User: How does this nanobody sit on its target, an N-acetyltransferase from a Trueperaceae bacterium?

Target: MSRASSSSEPEVKHNPAQQRFEIVLEEGTAVLVYMKVGDTLIFHHTEVPEALEGKGLASLLAKTGLDFVRENHITAGALCPFVKGYVEKHPEYQDLIKLRH

Starting design: QVQLVESGGGLVQAGGSLRLSCTASGRTSSTDLMAWFRQAPGKERDRVSAIFLKEGIAWYHDSVKGRFTISRDNAKNTVYLQMNSLKPEDTAVYYCAANELGYGGGWNDAKYWGQGTQVTVSS

The two are predicted to dock like this:
Amino acid sequence: MSRASSSSEPEVKHNPAQQRFEIVLEEGTAVLVYMKVGDTLIFHHTEVPEALEGKGLASLLAKTGLDFVRENHITAGALCPFVKGYVEKHPEYQDLIKLRH
Amino acid sequence: QVQLVESGGGLVQAGGSLRLSCTASGRTSSTDLMAWFRQAPGKERDRVSAIFLKEGIAWYHDSVKGRFTISRDNAKNTVYLQMNSLKPEDTAVYYCAANELGYGGGWNDAKYWGQGTQVTVSS
Repeated sequence: MSRASSSSEPEVKHNPAQQRFEIVLEEGTAVLVYMKVGDTLIFHHTEVPEALEGKGLASLLAKTGLDFVRENHITAGALCPFVKGYVEKHPEYQDLIKLRH
Repeated sequence: QVQLVESGGGLVQAGGSLRLSCTASGRTSSTDLMAWFRQAPGKERDRVSAIFLKEGIAWYHDSVKGRFTISRDNAKNTVYLQMNSLKPEDTAVYYCAANELGYGGGWNDAKYWGQGTQVTVSS
């Protein structure tokens, strides 16, 4: 798997039971949380523990979540501020967005 | 800062209905999401339903889809949970909760919580 072959990039796990994407590290857990409504994942919360800031984890979470939406042929809601900003800077995801805050 | 008060709990037979209400006071424009959680004895507290107050979009846990409906009356600072076709496994203390978009903390957390209202469904 592409993430397993990269020594510099932490693993993003998708936890569909908890409706989140997560990066679990010894220092804490970074999360991107959604609510699935119909065929739309509404991203409403992004959190990176203070000890893990500055490592690009929120961007990695957003990329992974939006790539998942594309791969599964569904749509996204960009309600949390981080994902909203990420999509503004990465226009390749704009066609996936059904809701903006 | 924000106080949440639930009402509408009680004892009902299986197959019956109840309507829960949650009224916010001291509420600020920064409250974006309201939700109902429930906790049965010996179990973790789980989110049952949520509503994005500005958008009016509702979310439901799979175990209650088709039976429960969340709605809002923003003029009254109130959300409702209409619970139909109630089952004994719906027995729990139901909590109203409120959050801001982007709030930190764990997934099952919210910034503001009510004190809870008991719902008991008898067979």

Advisor: The binder's L33, R47, A50, F52, W59 and W107 surround target M35. In CDR2, F52 also meets target I42, H44 and L79, while I57 covers target V37, I42 and L99. In CDR3, G102 pairs backbones with target H44. Numbering is sequential along each chain. All structures and outcomes here are predictions, untested by experiment.

User: Would D32F with G106W make the binder better?

Advisor: Probably not; it looks far worse. The pose shifts and F32 gains contact with target H44, but W106 finds no steady partner, whereas glycine grazed target E47.

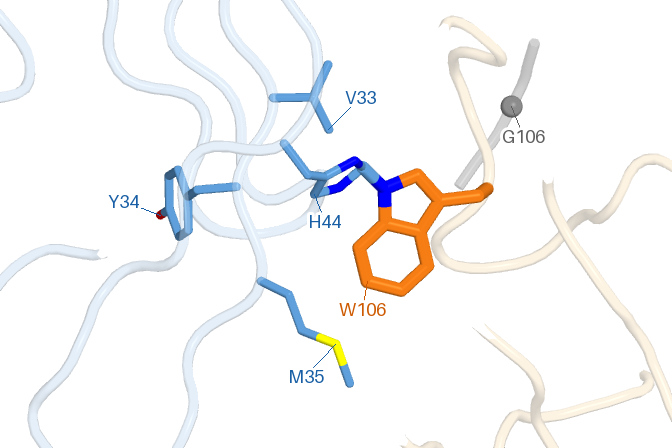
G106W with target V33, M35 and H44, showing the old side chain gray, the new orange and target residues blue. In every panel, a dashed line is a polar contact in that particular model; the text follows the consensus of the predictions, so the two can differ.

User: True or false: with L33Q and L101F, it binds less well than the incumbent, the best design so far.

Advisor: True, predicted binding is far weaker. The leucines rested on target M35 and H101, and the variant has no reliable pose. Polar glutamine may suit the methionine poorly.

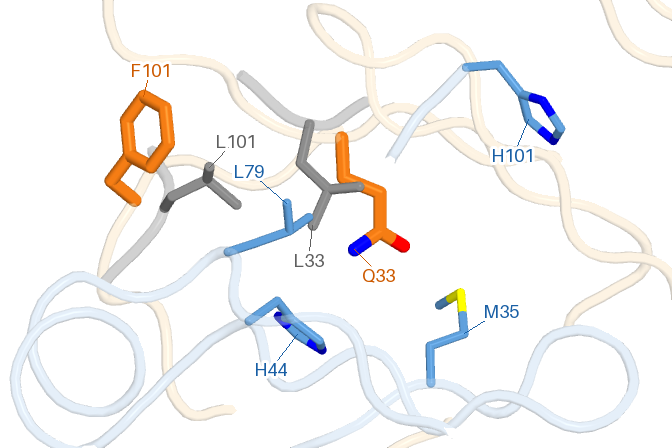
L33Q and L101F with target M35, H44, L79 and H101.

User: Sort L101R with G104L: stronger, weaker or unchanged?

Advisor: Much weaker, as modelled. Position 101 loses target H101 in a shifted pose, and position 104 trades light contact with target H45 and E47 for packing against V31.

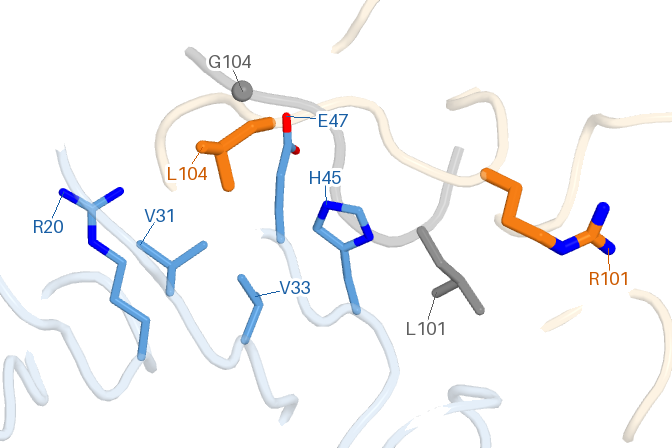
G104L and L101R with target R20, V31, H45 and E47.

User: I57V, G106N and W107Y: good idea or bad?

Advisor: Bad; expected binding drops sharply. I57 covered the target's hydrophobic patch, G106 brushed its E47, and W107 lay against its M35 and H44. No dependable pose emerges to show which change matters.

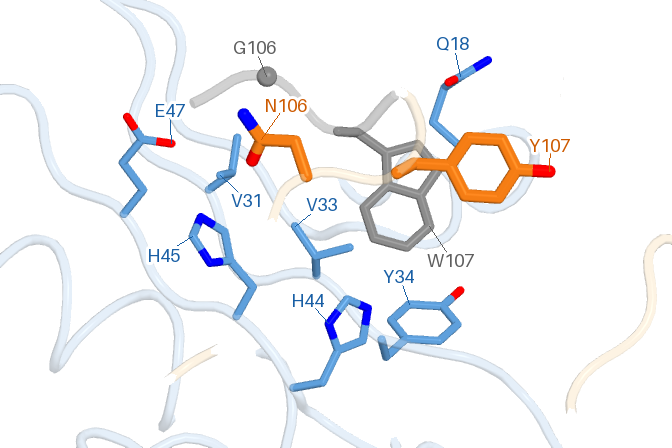
W107Y and G106N overlaid on the earlier pose, with target H44, H45 and E47.

User: Is G105D with G106Y an improvement or a regression?

Advisor: A large predicted regression. Both glycines skimmed target E47, and the variant's placement is uncertain. Aspartate might repel that glutamate, or the loop may need glycine's flexibility.

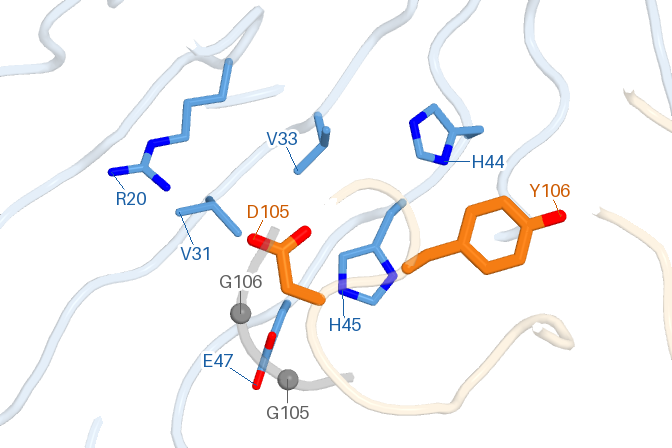
G105D and G106Y overlaid on the earlier pose, with target R20, H45 and E47.

User: Is A50V with Y103T bad news for binding?

Advisor: Yes, it is predicted to bind less well. In a different pose, position 50 leaves target M35 and only grazes V37, while position 103 loses its faint touch on target H45. Valine may crowd the space alanine filled.

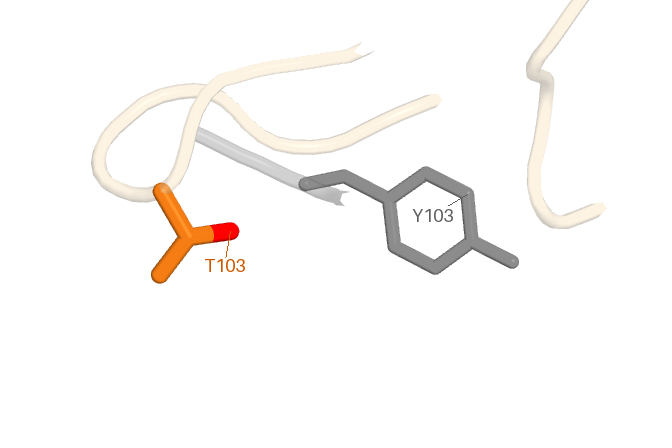
Y103T, with no target residue close enough to draw.

User: Would L33F, L101V and G106P help?

Advisor: Probably not; they look far worse. The original residues met target M35, H101 and, faintly, E47. Without a trustworthy new pose, contacts cannot explain the drop.

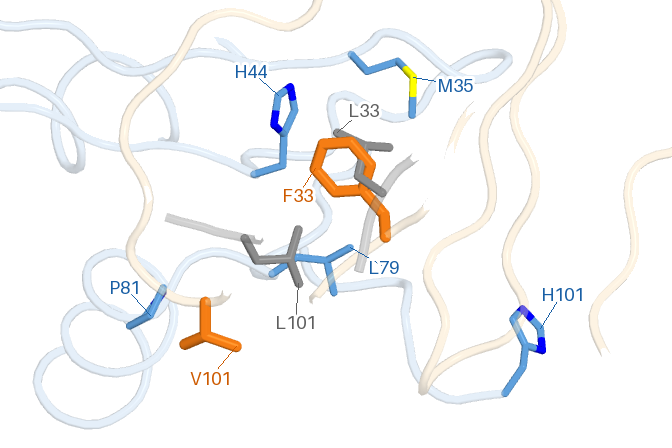
L33F and L101V with target M35, H44, L79 and H101.

User: True or false: Y103Q with G104L weakens binding.

Advisor: True, greatly, by prediction. Position 103 still only skims target H45, now also E47. L104 again reaches target V31, but the pose shifts and binder R47 leaves target M35. The added bulk may displace the binder.

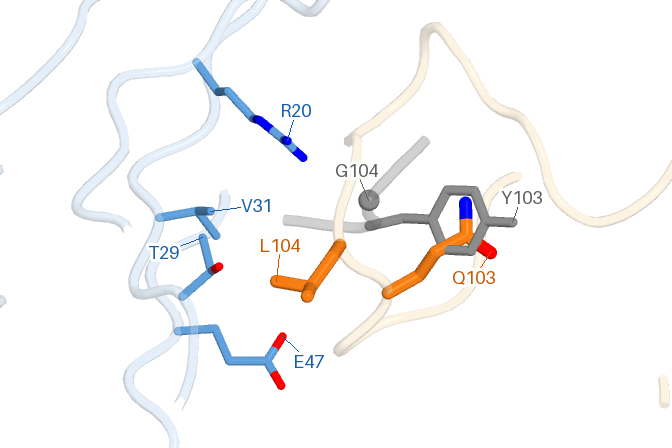
G104L and Y103Q with target R20, T29, V31 and E47.

User: Which bin for F52L with G105D: stronger, weaker or unchanged?

Advisor: Far weaker in the model, with no settled pose. Leucine may not span target M35, I42, H44 and L79 as the aromatic ring did, though aspartate near target E47 is again a suspect.

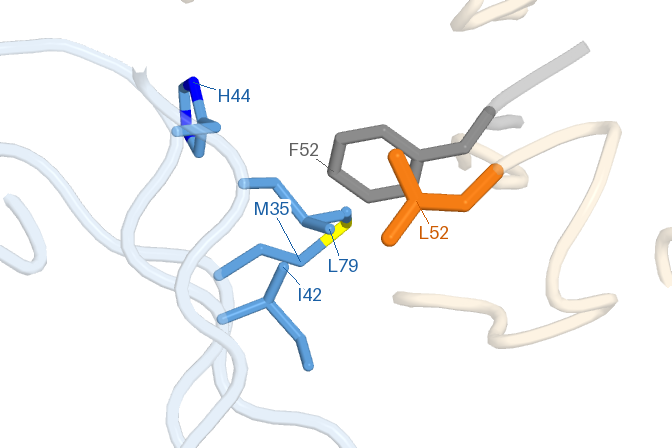
F52L with target M35, I42, H44 and L79.

User: L33Q plus I57T: good idea or bad?

Advisor: Bad; computed binding falls steeply, and no pose is convincing. Both substitutions add polarity where the binder met target M35, V37, I42 and L99, which probably prefer hydrocarbon.

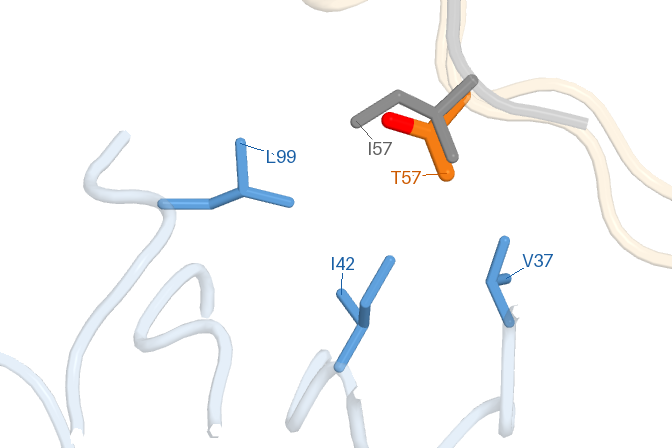
I57T overlaid on the earlier pose, with target V37, I42 and L99.

User: Does L33N with Y103L improve on the incumbent or regress?

Advisor: It is predicted to regress badly. L33 lay on target M35 and Y103 brushed target H45, but neither replacement can be placed reliably. Polarity at 33 may again be costly.

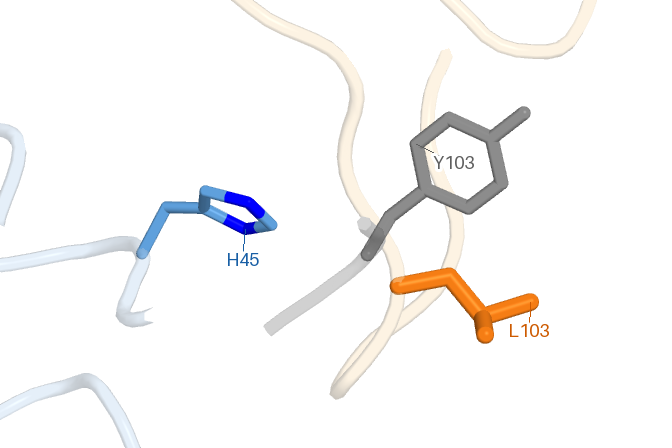
Y103L overlaid on the earlier pose, with target H45.

User: Are D32Y, E100Q and W107P bad news?

Advisor: No, good news: predicted binding improves, and this variant becomes the incumbent. D32 and E100 had no steady partners. In a shifted pose, Y32 rests against target H44 and hydrogen-bonds to its side chain and backbone, while Q100 grazes target M35, H44 and H45. P107 gives up tryptophan's contacts, and G104 gains a backbone hydrogen bond to target Q18. Tyrosine's ring and hydroxyl plausibly suit histidine, but no substitution is isolated.

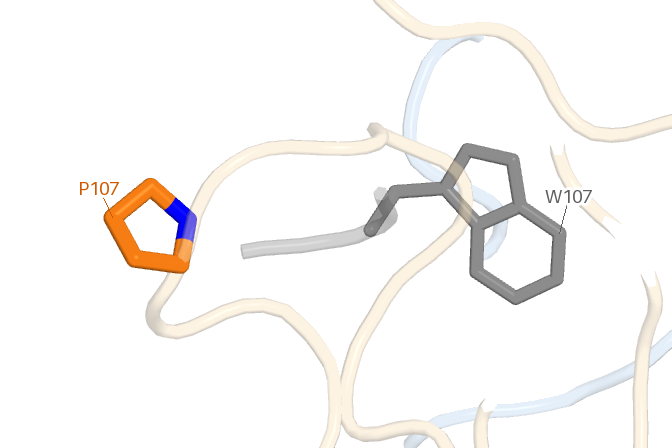
W107P, with no target residue near enough to show.

User: Would L101P with G102N make that binder better?

Advisor: Probably, yes, and both carry forward. Position 101 loosens its hold on target H45, while position 102 goes from brushing target Q18 and V33 to resting on E47. Y103 gains target P49, though L33 loses target H44 and I57 loses target I42. Proline may help preshape the loop.

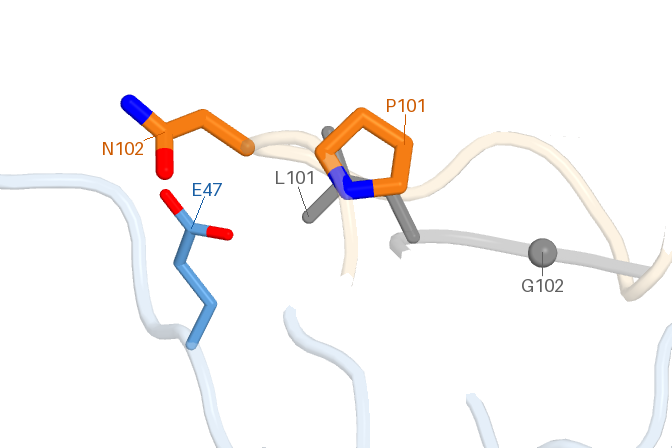
L101P and G102N with target E47.

User: True or false: with L33I and P107A, binding falls below the incumbent's.

Advisor: True, it is modelled to bind less well. I33 keeps target M35. A107 retains target Q18, adds a backbone hydrogen bond to it and reaches Q19. However, N102 loses target E47 and G106 its bond to target Q18, perhaps because the loop relaxes without proline.

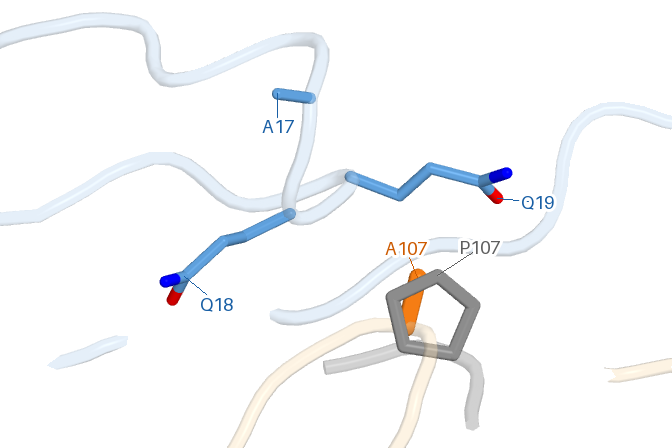
P107A with target A17, Q18 and Q19.

User: Sort L33I with G104P: stronger, weaker or unchanged?

Advisor: Stronger by prediction, making it the incumbent. I33 holds target M35 as leucine did. Where glycine only brushed target R20, P104 hydrogen-bonds to it through the backbone, and Y103 moves from target E47 and P49 onto R20. N102 also leaves target E47. Proline may orient the loop toward the arginine, though the gain belongs to the pair.

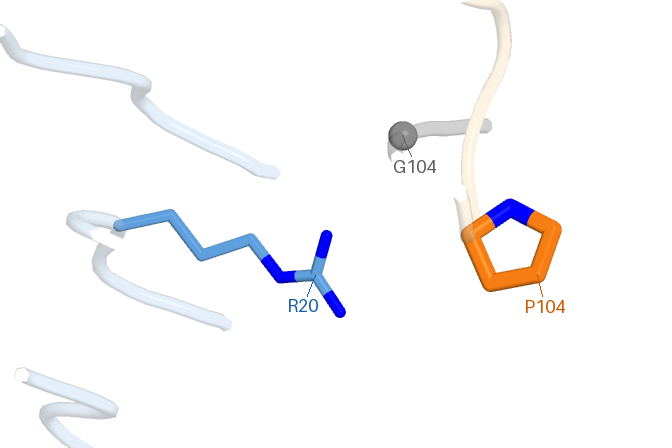
G104P with target R20.

User: Y32L and P104I: good idea or bad?

Advisor: Bad; expected affinity plunges. L32 has no hydroxyl to bond with target H44 and scarcely reaches it. I104 swaps the bond to target R20 for contact with V31 and E47. Q100 also loses its packing on both histidines, target H44 and H45, and Y103 leaves target R20.

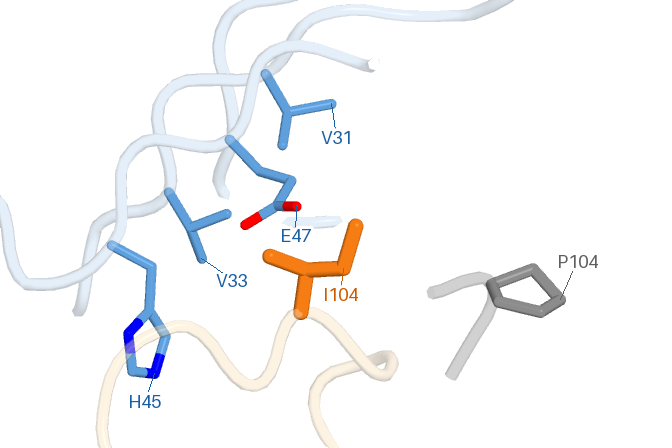
P104I with target V31, V33, H45 and E47.

User: Is W59V with Q100W an improvement or a regression?

Advisor: A severe regression, as computed. V59 keeps target V37 but loses M35 and the hydrogen bond to K36's backbone. W100, possibly too bulky, abandons target V33, H44 and H45. The pose shifts, costing Y32 its hydrogen bond and I57 its hold on target V37 and L99.

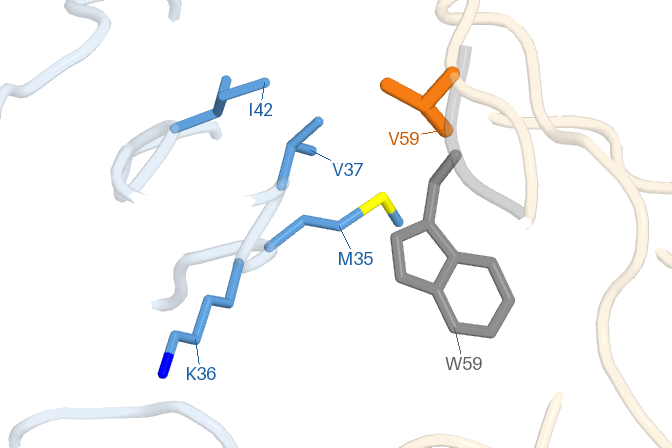
W59V with target M35, K36, V37 and I42.

User: Is Y103L with G106L bad news?

Advisor: Yes, predicted binding is far weaker. Tyrosine covered target R20, T29 and V31, whereas L103 merely skims R20 and E47. L106 loses glycine's light contacts. The backbone bonds from P104 and G105 to target R20 disappear, suggesting a rearranged loop.

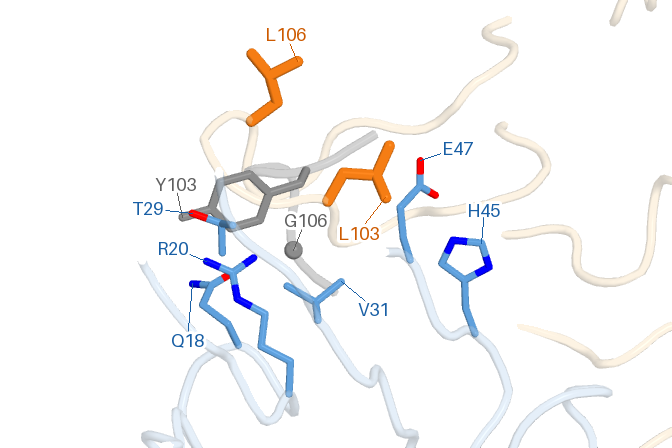
Y103L and G106L with target Q18, R20, T29 and V31.

User: Which design is best overall?

Advisor: The one carrying D32Y, L33I, E100Q, L101P, G102N, G104P and W107P. It is predicted to bind far better than the start, with a confidently modelled interface.

Final design: QVQLVESGGGLVQAGGSLRLSCTASGRTSSTYIMAWFRQAPGKERDRVSAIFLKEGIAWYHDSVKGRFTISRDNAKNTVYLQMNSLKPEDTAVYYCAANQPNYPGGPNDAKYWGQGTQVTVSS

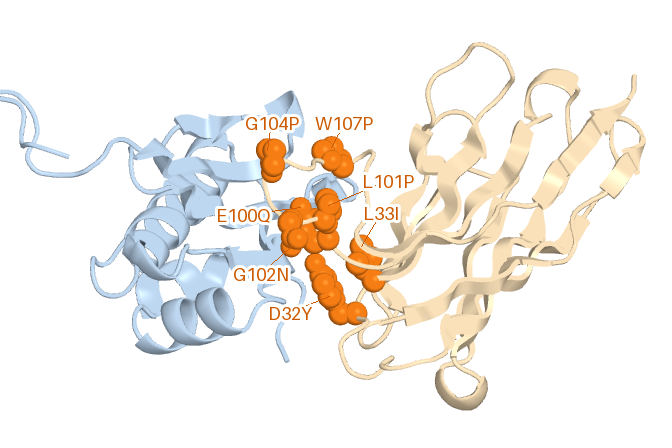
The final complex, target pale blue and binder pale orange, with side chains that differ from the start as orange spheres.

User: What does this target want from a binder?

Advisor: The predictions favor hydrophobic cover for target M35, V37, I42, L79 and L99: aliphatic I33 and I57, small A50, and aromatic F52 and W59, the last also bonding to target K36's backbone. Beside target H44 and H45, they favor neutral side chains with polar tips, Y32 and Q100.

In CDR3, they favor a loop rich in proline and glycine. It lays aromatic Y103 across target R20, T29 and V31, offers that arginine the backbones of P104 and G105, and rests P107 on target Q18.

Every variant combines substitutions, so the cautions are inferences. The predictions favor avoiding polar residues at binder positions 33 and 57, aliphatic replacements for the rings at 32, 52, 59 and 103, tryptophan at 100, leucine or isoleucine at 104, and the loss of glycine at 105 or 106.